# Mutations in a minibinder against a probable rRNA methyltransferase

The binder covered a patch of exposed strands on the target, probable ribosomal RNA small subunit methyltransferase A from the TACK group, together with the neighboring helices and loops. The patch was hydrophobic in the middle and charged at its edges. All structures and changes in binding reported here were computed, not measured.

Target sequence: MSLRRETIELLMRYGIRPRQDLGQTFLINESIAKKIVRLAKVKRAKVLEIGAGLGALTRFLVEEARMVYAVEVDPKLLNILRSHILPDCSNLVLIGADFLELSPPQVDVVVSNMPYSVATPILFKLLRECSFKRALLTLQKELALRIMAEPGSRDYGRLTVSIRAFCEPQFLMFIGKENFYPIPEVDSAVIKLVRQAPAFKIEDLNLYLDLARALFTQRNKLLRKALPLSIKGVLKIKINPSFYEDDAIKHLMKLRVRELRPEDVALISNVLKRYMEAT

Starting binder, 65 residues: MIFKVKRMIKDEDYTIFTGKDFIVAIFKDETHVYYAGKNKTYEKNSKLPKKVTKIKDGYEIEFFD

Predicted starting complex, target first:
């Protein structure tokens, strides 16, 4: 029985009506599921799966991993996983919870078919609260492109810059929307996040993230104009105006915000911190 | 067409070139391409880069006819 047929039959049998407008879609291509698990390199690893669904990935994860912690918020899906898909699986821990409210287990690898409506908050919780060496995340194509974006590109923004504080993203593959049931509005992509300290220094992580947030509300402005607005207007920080003339950041003032590399934002935040401490 | 990319990532399973609006990820069995807002998968690697040249700040990739 194909994964597509099994998925549809289980949804019908248990009276589950997927809400595709809320991003509840099920991966129905077994070959793709196997490829994701192989690329995650989970052999003898502790694995966190976020949004186990009907176990499209879970069934292959348990074949290789030392332990799989599979999080699923929907009690109907959790019951099907426990009773029908993976009964008596000794290396599987099913966690009936909203991941956003969970204290996550500490693992080596994260794998997730991310729910559309909450992917960004899950991503930031994962980055800030969970240890992992790598994460393989299936996301809407447009969100994946924002994560992967280069300075100056259309998709480059706050999310792009923020993620570089925590990890190095890698694009792996596109998944056509026909590989999901129900068929979503857009294609998906798989990205790999490799947990990695950036090659540039961030002296105050919260200041870096706040600065990225403030600057990228004004992504098309010259930094010369955007930086005072961000410091005074958004962040409400009072500092010596000589900050804006500091030789360490003066060369960036002619760039538009969308052209700032993550290391440029870090440099600005580090200099800013020094001026804040001197007050 | 010739594309300039800054990043190349190589793993035992894939080689990925990432540029501003161009991505090509090459696996043993298929190639995934993103260009100009569109994505395409070439099964059985029916299309591959014709030429890859290392340059000062990355790579030049000749791809598409």
């Amino acid at each position: 029985m194909s994964l597509r047929r099994e998925t549809i039959e289980l949804l019908m049998r248990y009276g589950i009506r997927p809400r595709q407008d809320l991003g509840q879609t099920f991966l129905i291509n077994e070959s793709i599921a196997k490829k994701i698990v192989r690329l995650a390199k989970v052999k003898r690893a502790k694995v966190l799966e976020i949004g186990a669904g009907l176990g499209a990935l879970t069934r292959f994860l348990v074949e290789e991993a030392r332990m799989v912690y599979a999080v699923e918020v929907d009690p109907k899906l959790l019951n099907i996983l426990r009773s029908h898909i993976l009964p008596d699986c000794s290396n599987l821990v099913l966690i009936g919870a909203d991941f956003l409210e969970l204290s996550p287990p500490q693992v080596d690898v994260v794998v997730s078919n991310m729910p559309y409506s909450v992917a960004t908050p899950i991503l930031f919780k994962l980055l800030r609260e969970c240890s992992f060496k790598r994460a393989l995340l299936t996301l809407q194509k447009e969100l994946a492109l924002r994560i992967m974006a280069e300075p100056g590109s259309r998709d480059y923004g706050r999310l792009t810059v923020s993620i570089r504080a925590f990890c190095e993203p890698q694009f792996l593959m596109f998944i056509g929307k026909e590989n999901f049931y129900p068929i979503p509005e857009v294609d998906s992509a798989v990205i790999k996040l490799v947990r990695q300290a950036p090659a540039f220094k961030i002296e105050d992580l919260n200041l870096y993230l706040d600065l990225a947030r403030a600057l990228f509300t004004q992504r098309n402005k010259l930094l010369r104009k955007a930086l005072p607005l961000s410091i005074k207007g958004v962040l409400k920080i009072k500092i010596n105006p000589s900050f804006y003339e500091d030789d360490a950041i003066k060369h960036l003032m002619k760039l538009r915000v969308r052209e700032l590399r993550p290391e440029d934002v870090a440099l600005i935040s580090n200099v800013l911190k020094r001026y804040m401490e001197a007050t | 067409m010739i594309f300039k990319v800054k990043r190349m990532i190589k793993d035992e399973d894939y080689t990925i070139f990432t540029g501003k609006d161009f991505i090509v990820a090459i696996f043993k069995d298929e190639t995934h391409v993103y260009y100009a807002g569109k994505n395409k998968t070439y099964e059985k690697n029916s299309k591959l880069p014709k030429k890859v040249t290392k340059i000062k700040d990355g790579y030049e990739i000749e791809f598409f006819d």

Each variant was made from the best design so far, the incumbent, and compared with it. Mutations always refer to the binder.

Variant 1. Asp13Ser/Lys38Gly/Asn39Asp altered a loop aspartate that formed salt bridges with target Arg38 and Lys41, a lysine that grazed target Lys141, and an asparagine that hydrogen-bonded to Lys141 and lay against target Phe174. Introducing these mutations lowered predicted affinity. No reliable complex was obtained. Serine cannot form salt bridges, which may have mattered, but the three effects could not be separated.

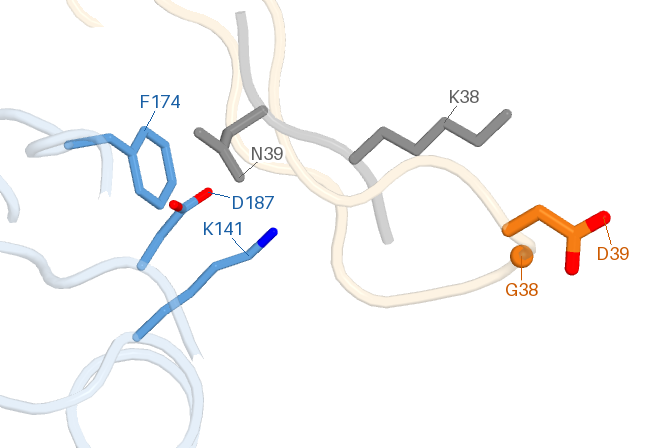
Asn39Asp and Lys38Gly near target Lys141, Phe174 and Asp187, with old side chains gray, new ones orange and target residues blue. In every panel, a dashed line is a polar contact in that particular model; the text follows the consensus of the predictions, so the two can differ.

Variant 2. Arg7Asp/Lys20Arg replaced a strand arginine, which paired with target Glu168 and hydrogen-bonded to the Pro169 backbone, and a loop lysine resting on target Ser153. The pair likely disfavored complex formation. The binder's placement became uncertain, plausibly because Asp7 would present a negative charge to Glu168.

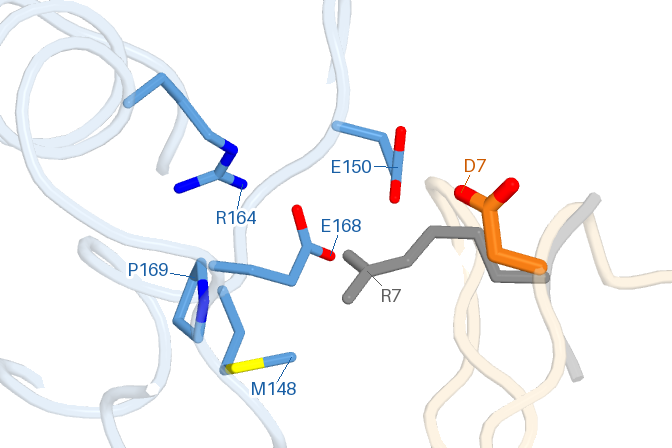
Arg7Asp near target Glu150, Glu168 and Pro169.

Variant 3. Ile16Thr/Thr18Tyr changed two residues on one strand: Ile16 lay against target Leu172, and Thr18 just reached target Met148. Placed in the incumbent, they shifted predicted binding strongly in the favorable direction, and both were carried forward. Tyr18 contacted target Met148, Glu150 and Phe171 and hydrogen-bonded to the Phe171 backbone, while Thr16 only brushed Phe171. The large ring with its polar tip may have suited this partly hydrophobic site, although neither mutation was tested alone. The gain came despite binder Asp21 approaching the like-charged target Asp155, and despite the loss of binder-to-target contacts from Arg7 to Pro169, Asp11 to Lys41 and Tyr14 to Leu39.

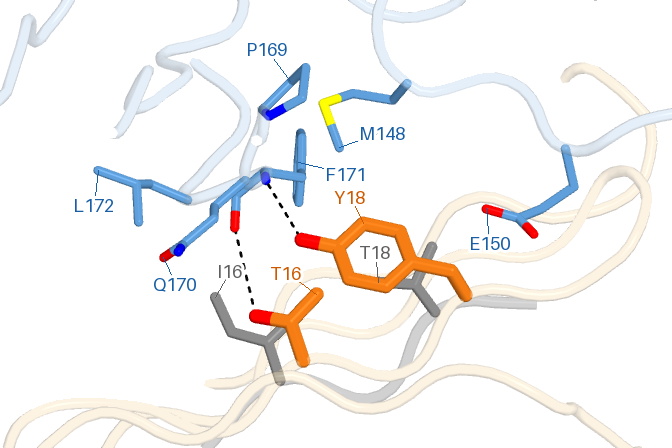
Thr18Tyr and Ile16Thr near target Met148, Glu150, Phe171 and Leu172.

Variant 4. Thr16Val/Tyr18Glu/Asp29Asn replaced both new residues, which touched target Phe171, and a loop aspartate paired with target Lys35. This sequence was predicted to bind much more loosely, and its contacts could not be assigned. Glu18 would bring a negative charge close to target Glu150, and Asn29 would give up a salt bridge; either could have contributed.

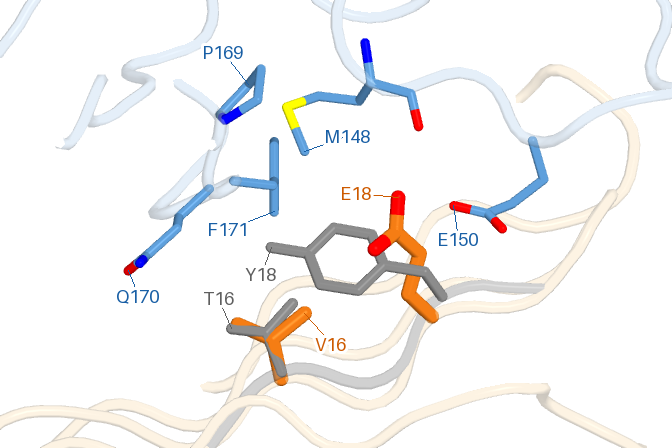
Tyr18Glu and Thr16Val near target Met148, Glu150 and Phe171.

Variant 5. Asp11Asn/Ala25Arg/Asp29Thr changed the aspartates paired with target Lys192 and Lys35, along with a strand alanine lying on target Phe171. Next to the incumbent, the variant was predicted to bind far worse. It had no dependable binding geometry. Two acids were lost, and a long, charged arginine probably fitted poorly in the hydrophobic center.

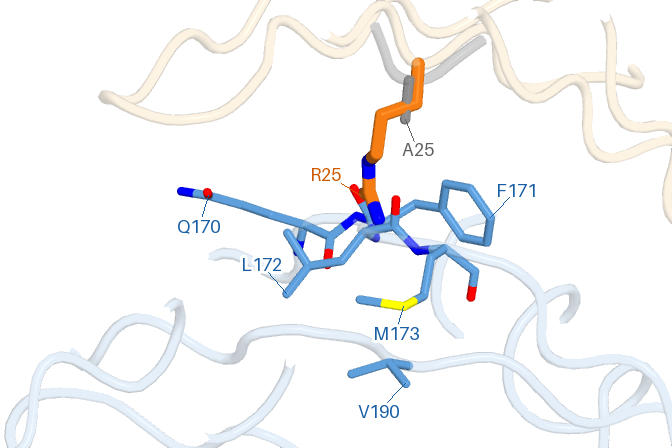
Ala25Arg near target Phe171, Leu172 and Met173.

Variant 6. Ile9Val/Asp11Phe/Thr16Ile involved an isoleucine against target Glu168 and Gln170, the aspartate paired with target Lys192, and the threonine skimming target Phe171. Introducing them sharply lowered predicted affinity. The complex was poorly defined. Phe11 would trade a salt bridge for a nonpolar ring on a charged edge, though shortening residue 9 or restoring Ile16 may also have been costly.

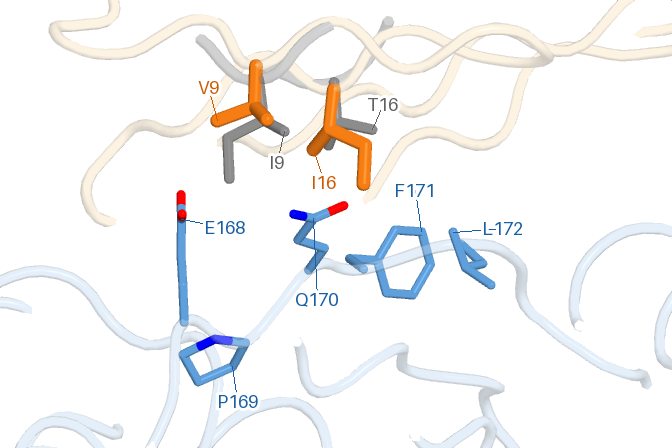
Ile9Val and Thr16Ile near target Glu168, Gln170 and Phe171.

Variant 7. Ile23Leu/Thr41Ile changed a strand isoleucine that rested on target Phe171 and a threonine with no persistent target contact. The pair likely disfavored complex formation, by a wide margin. No trustworthy arrangement emerged, and the earlier contacts did not explain so large a loss from such modest changes.

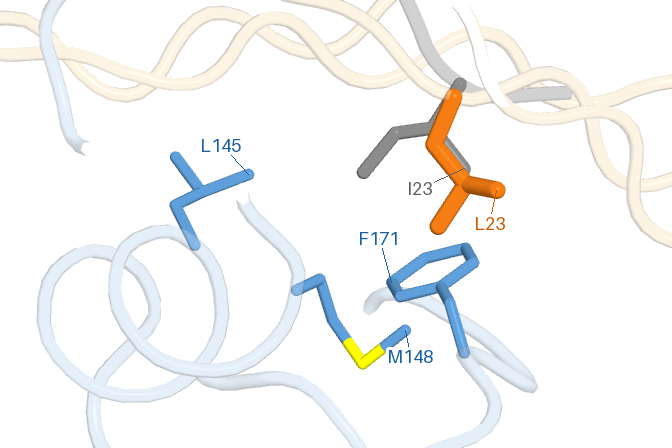
Ile23Leu near target Leu145, Met148 and Phe171.

Variant 8. Phe27Leu/Glu30Asp shortened a phenylalanine spanning target Lys35, Leu39 and Leu172, and a glutamate paired with Lys35. In the incumbent, these mutations shifted predicted binding very unfavorably. The binder could not be positioned with confidence. Both kept their chemical class, so reach and shape may have mattered here as well as hydrophobicity and charge.

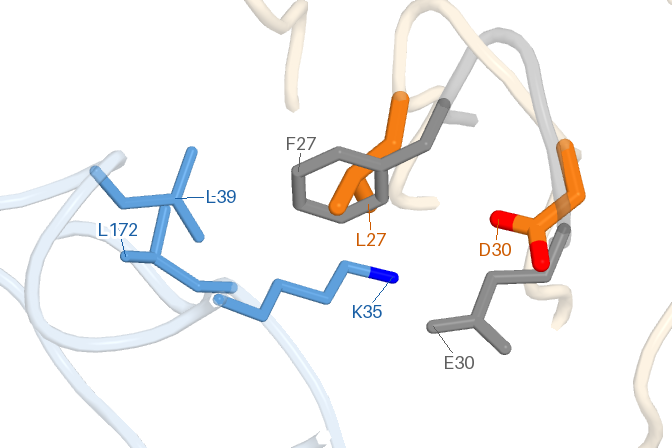
Phe27Leu and Glu30Asp near target Lys35, Leu39 and Leu172.

Variant 9. Tyr18Thr/Lys20Leu removed the tyrosine from target Met148, Glu150 and Phe171, and the lysine from target Gly152 and Ser153. The resulting sequence was expected to bind much more loosely. Its interface was unresolved. Threonine would cover less of the Met148 area, and leucine may have been ill suited to an exposed, polar loop.

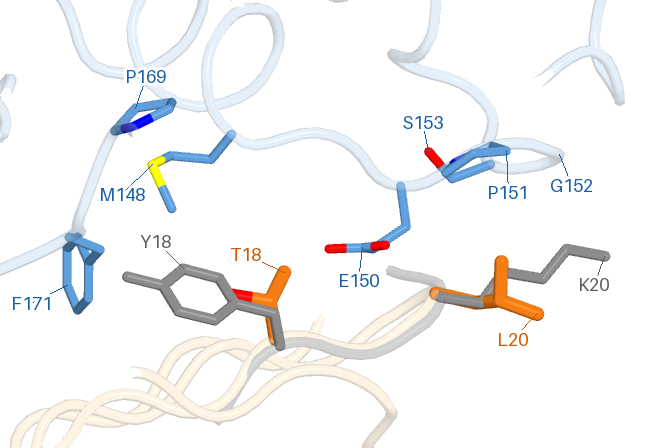
Tyr18Thr and Lys20Leu near target Met148, Gly152, Ser153 and Phe171.

Variant 10. His32Leu/Asn39Trp replaced two polar strand residues. His32 touched target Phe171, Met173 and Phe174 and hydrogen-bonded to the Phe174 backbone, while Asn39 hydrogen-bonded to target Lys141 and also touched Phe174. The variant was computed to bind far worse than the incumbent, without a credible docked structure. Leucine has no side-chain hydrogen-bonding group, and tryptophan is much bulkier than asparagine, so both polar anchors were probably lost.

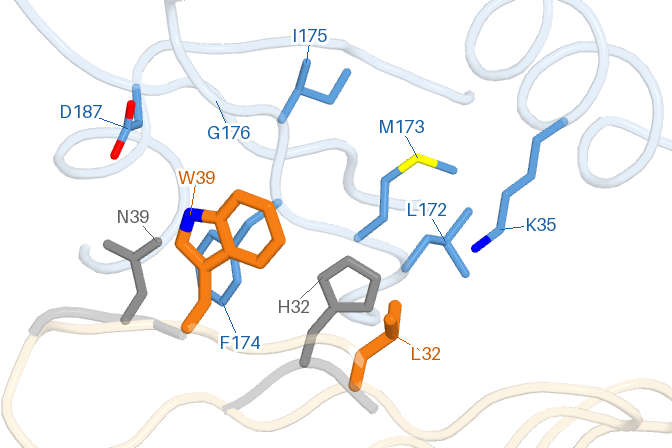
His32Leu and Asn39Trp near target Met173, Phe174 and Asp187.

Variant 11. Tyr18Thr/Ile23Leu/Lys50Phe changed the tyrosine on target Met148, Glu150 and Phe171, the isoleucine on Phe171, and a lysine with no lasting target contact. Introducing them greatly raised predicted affinity, and this variant became the incumbent. Leu23 touched both Met148 and Phe171, Thr18 only grazed Met148, and Phe50 made no stable contact. Binder Lys6, Arg7 and Tyr14 gained contacts with target Glu150, Glu168 and Leu39, respectively, while salt bridges from Arg7 to Glu150 and from Asp11 to target Lys192 disappeared. Ile23Leu and Tyr18Thr had each appeared in a losing variant (7 and 9). One interpretation was that Tyr18 and Leu23 were alternative ways of covering Met148 and crowded each other when combined. The accompanying mutations differed, however, and an indirect effect of Phe50 could not be excluded.

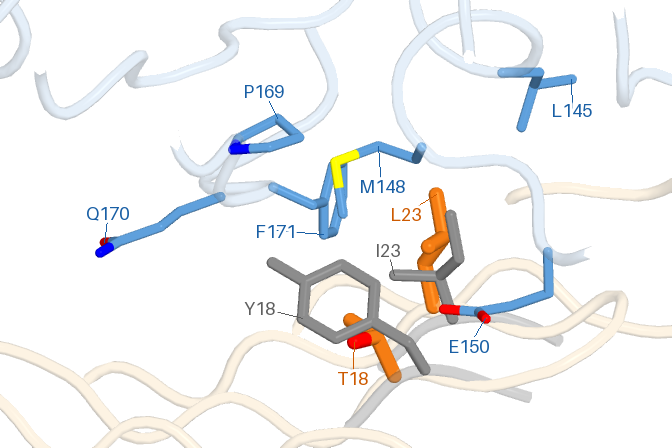
Tyr18Thr and Ile23Leu near target Met148, Glu150 and Phe171.

Variant 12. Leu23Thr/Ala25Leu/Asn39Phe altered the leucine on target Met148 and Phe171, the alanine on Phe171 and target Leu172, and the asparagine, now hydrogen-bonded to both target Lys141 and Asp187. The combination likely disfavored complex formation strongly. No clear binding mode was found. Thr23 would offer less hydrophobic surface, Leu25 might crowd the center, and Phe39 could make neither hydrogen bond.

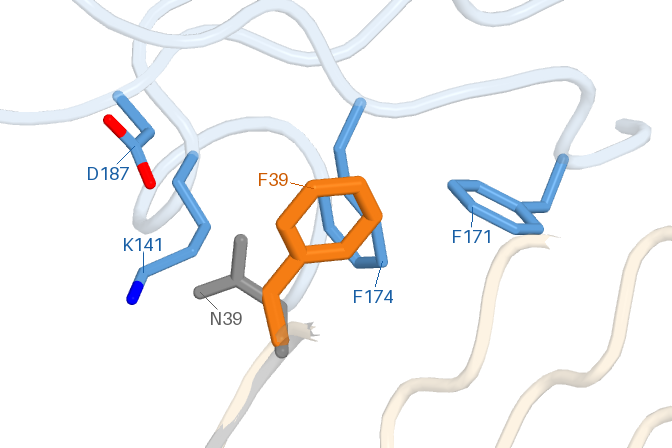
Asn39Phe near target Lys141, Phe174 and Asp187.

Variant 13. Lys20Ser/Ala25Leu/Phe27Asp replaced the lysine against target Gly152 and Ser153, the central alanine on target Phe171 and Leu172, and the phenylalanine over target Lys35, Leu39 and Leu172. These mutations moved predicted binding far in the unfavorable direction, leaving the interface undetermined. Asp27 would set a charge against two leucines, and Leu25 may again have been too large.

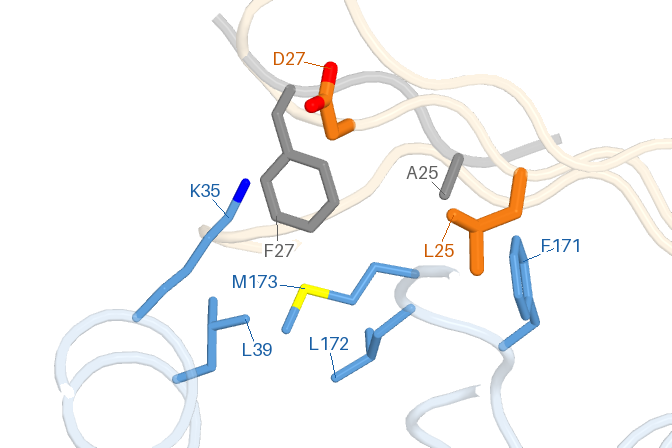
Ala25Leu and Phe27Asp near target Leu39, Phe171 and Leu172.

Variant 14. Lys20Leu/Glu30Asp/Asn39Gln changed the lysine beside target Gly152 and Ser153, the glutamate paired with target Lys35, and the asparagine bridging target Lys141 and Asp187. This sequence was predicted to bind much more loosely, and its orientation was uncertain. Asp30 and Gln39 kept their functional groups but differed in length, which may have misaligned their polar contacts. Leu20 could equally have been responsible.

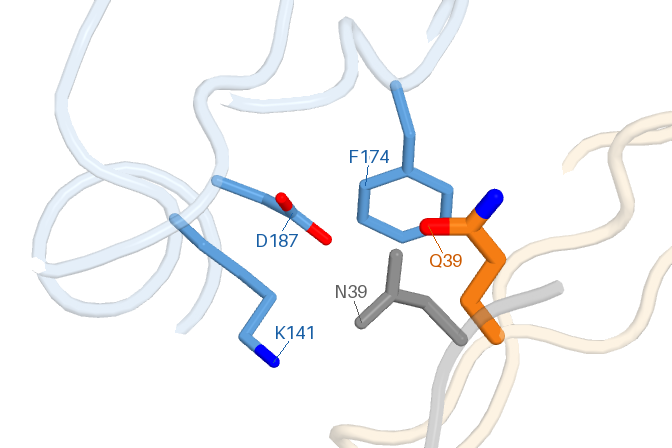
Asn39Gln near target Lys141, Phe174 and Asp187.

Variant 15. Asp13Ser/Leu23Trp replaced the aspartate paired with target Arg38 and Lys41 and the leucine on target Met148 and Phe171. Compared with the incumbent, the variant was expected to bind far worse. No convincing complex formed in the prediction. As in variant 1, Ser13 would forfeit its salt bridges, and tryptophan may have overfilled the space at position 23.

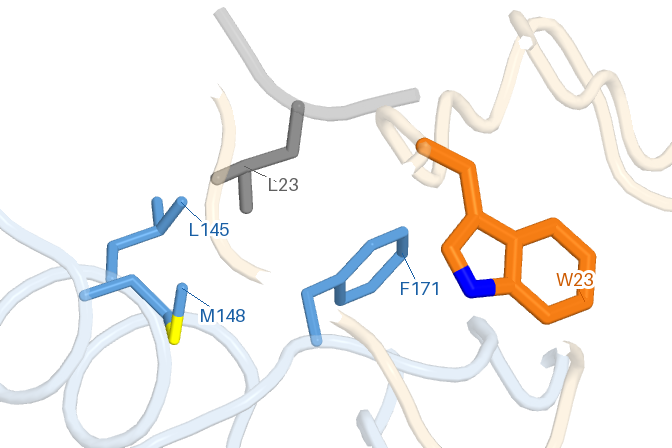
Leu23Trp near target Leu145, Met148 and Phe171.

Variant 16. Tyr14Gly/Ala25Val/Tyr34Leu changed the central alanine on target Phe171 and Leu172 and two strand tyrosines. Tyr14 lay against target Leu39 and Leu172 and hydrogen-bonded to Gln170, while Tyr34 covered target Leu145 and Phe174. Introducing these mutations greatly lowered predicted affinity, and new contacts could not be established. Losing two rings probably reduced hydrophobic coverage, and glycine may also have destabilized its strand.

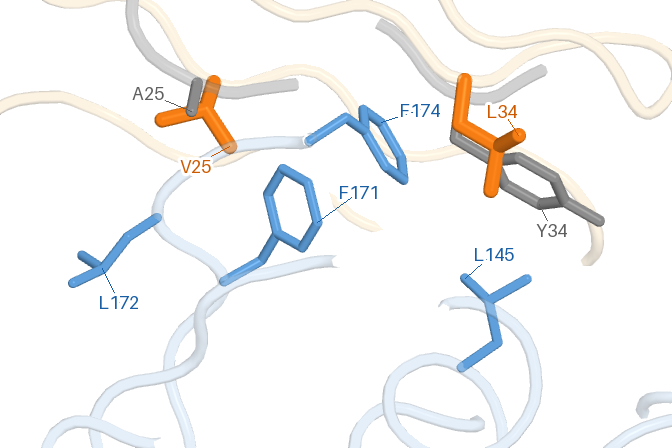
Tyr34Leu and Ala25Val near target Leu145, Phe171, Leu172 and Phe174.

Variant 17. Arg7His/Leu23Phe replaced the arginine paired with target Glu168 and the leucine on target Met148 and Phe171. The pair likely disfavored complex formation to a large degree. His7 hydrogen-bonded to target Glu150 in place of the Glu168 salt bridge. Phe23 reached target Leu145 and Phe174 as well as Met148 and Phe171, but binder Asn39 lost its hydrogen bond to target Asp187. The broader hydrophobic contact apparently did not make up for the lost polar interactions, and the larger ring may have shifted the binder.

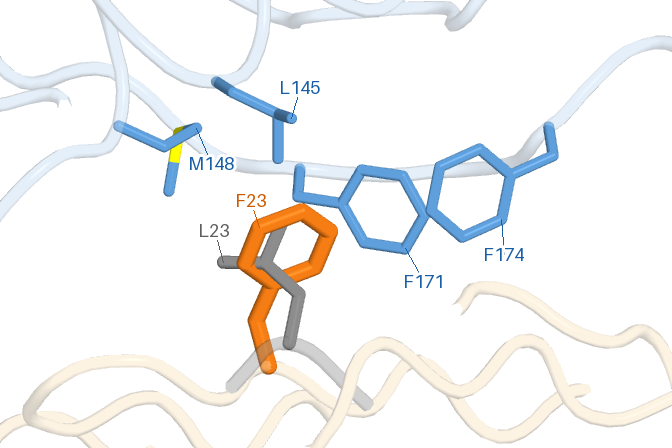
Leu23Phe near target Leu145, Met148, Phe171 and Phe174.

The best design overall was variant 11, which differed from the start by Ile16Thr/Ile23Leu/Lys50Phe. It had a confidently modelled interface and was predicted to bind far better than the starting binder.

Final binder: MIFKVKRMIKDEDYTTFTGKDFLVAIFKDETHVYYAGKNKTYEKNSKLPFKVTKIKDGYEIEFFD

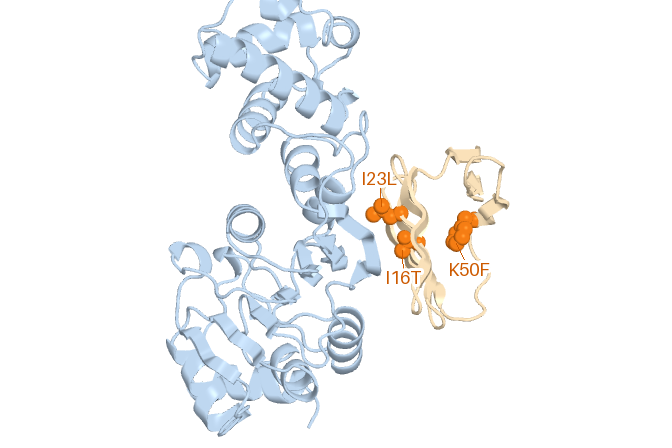
The whole final complex, with the target pale blue, the binder pale orange and side chains that differ from the start as orange spheres.

Because every variant combined mutations, the preferences at single positions remained inferences. The predictions favored a closely fitted hydrophobic center: binder Leu23 on target Met148 and Phe171, a small Ala25 over Phe171 and Leu172, Tyr14 and Phe27 on Leu39 and Leu172, and Tyr34 on Leu145 and Phe174. Met148 appeared to need cover from one side chain, either Leu23 or Tyr18, and both improved designs carried Thr16.

Around this center, the predictions favored complementary charges and hydrogen bonds. Binder acids at positions 11 to 13 faced target Arg38 and Lys41, Asp29 and Glu30 faced Lys35, and Arg7 paired with Glu168. Binder His32 bonded to the target Phe174 backbone, Asn39 bridged Lys141 and Asp187, and Lys20 lay along Gly152 and Ser153. The changes to avoid, on these predictions, were enlarging Ala25, putting an aromatic ring at position 23, removing the interface rings of Tyr14, Phe27 or Tyr34, neutralizing or reversing the paired edge charges, and replacing His32 or Asn39.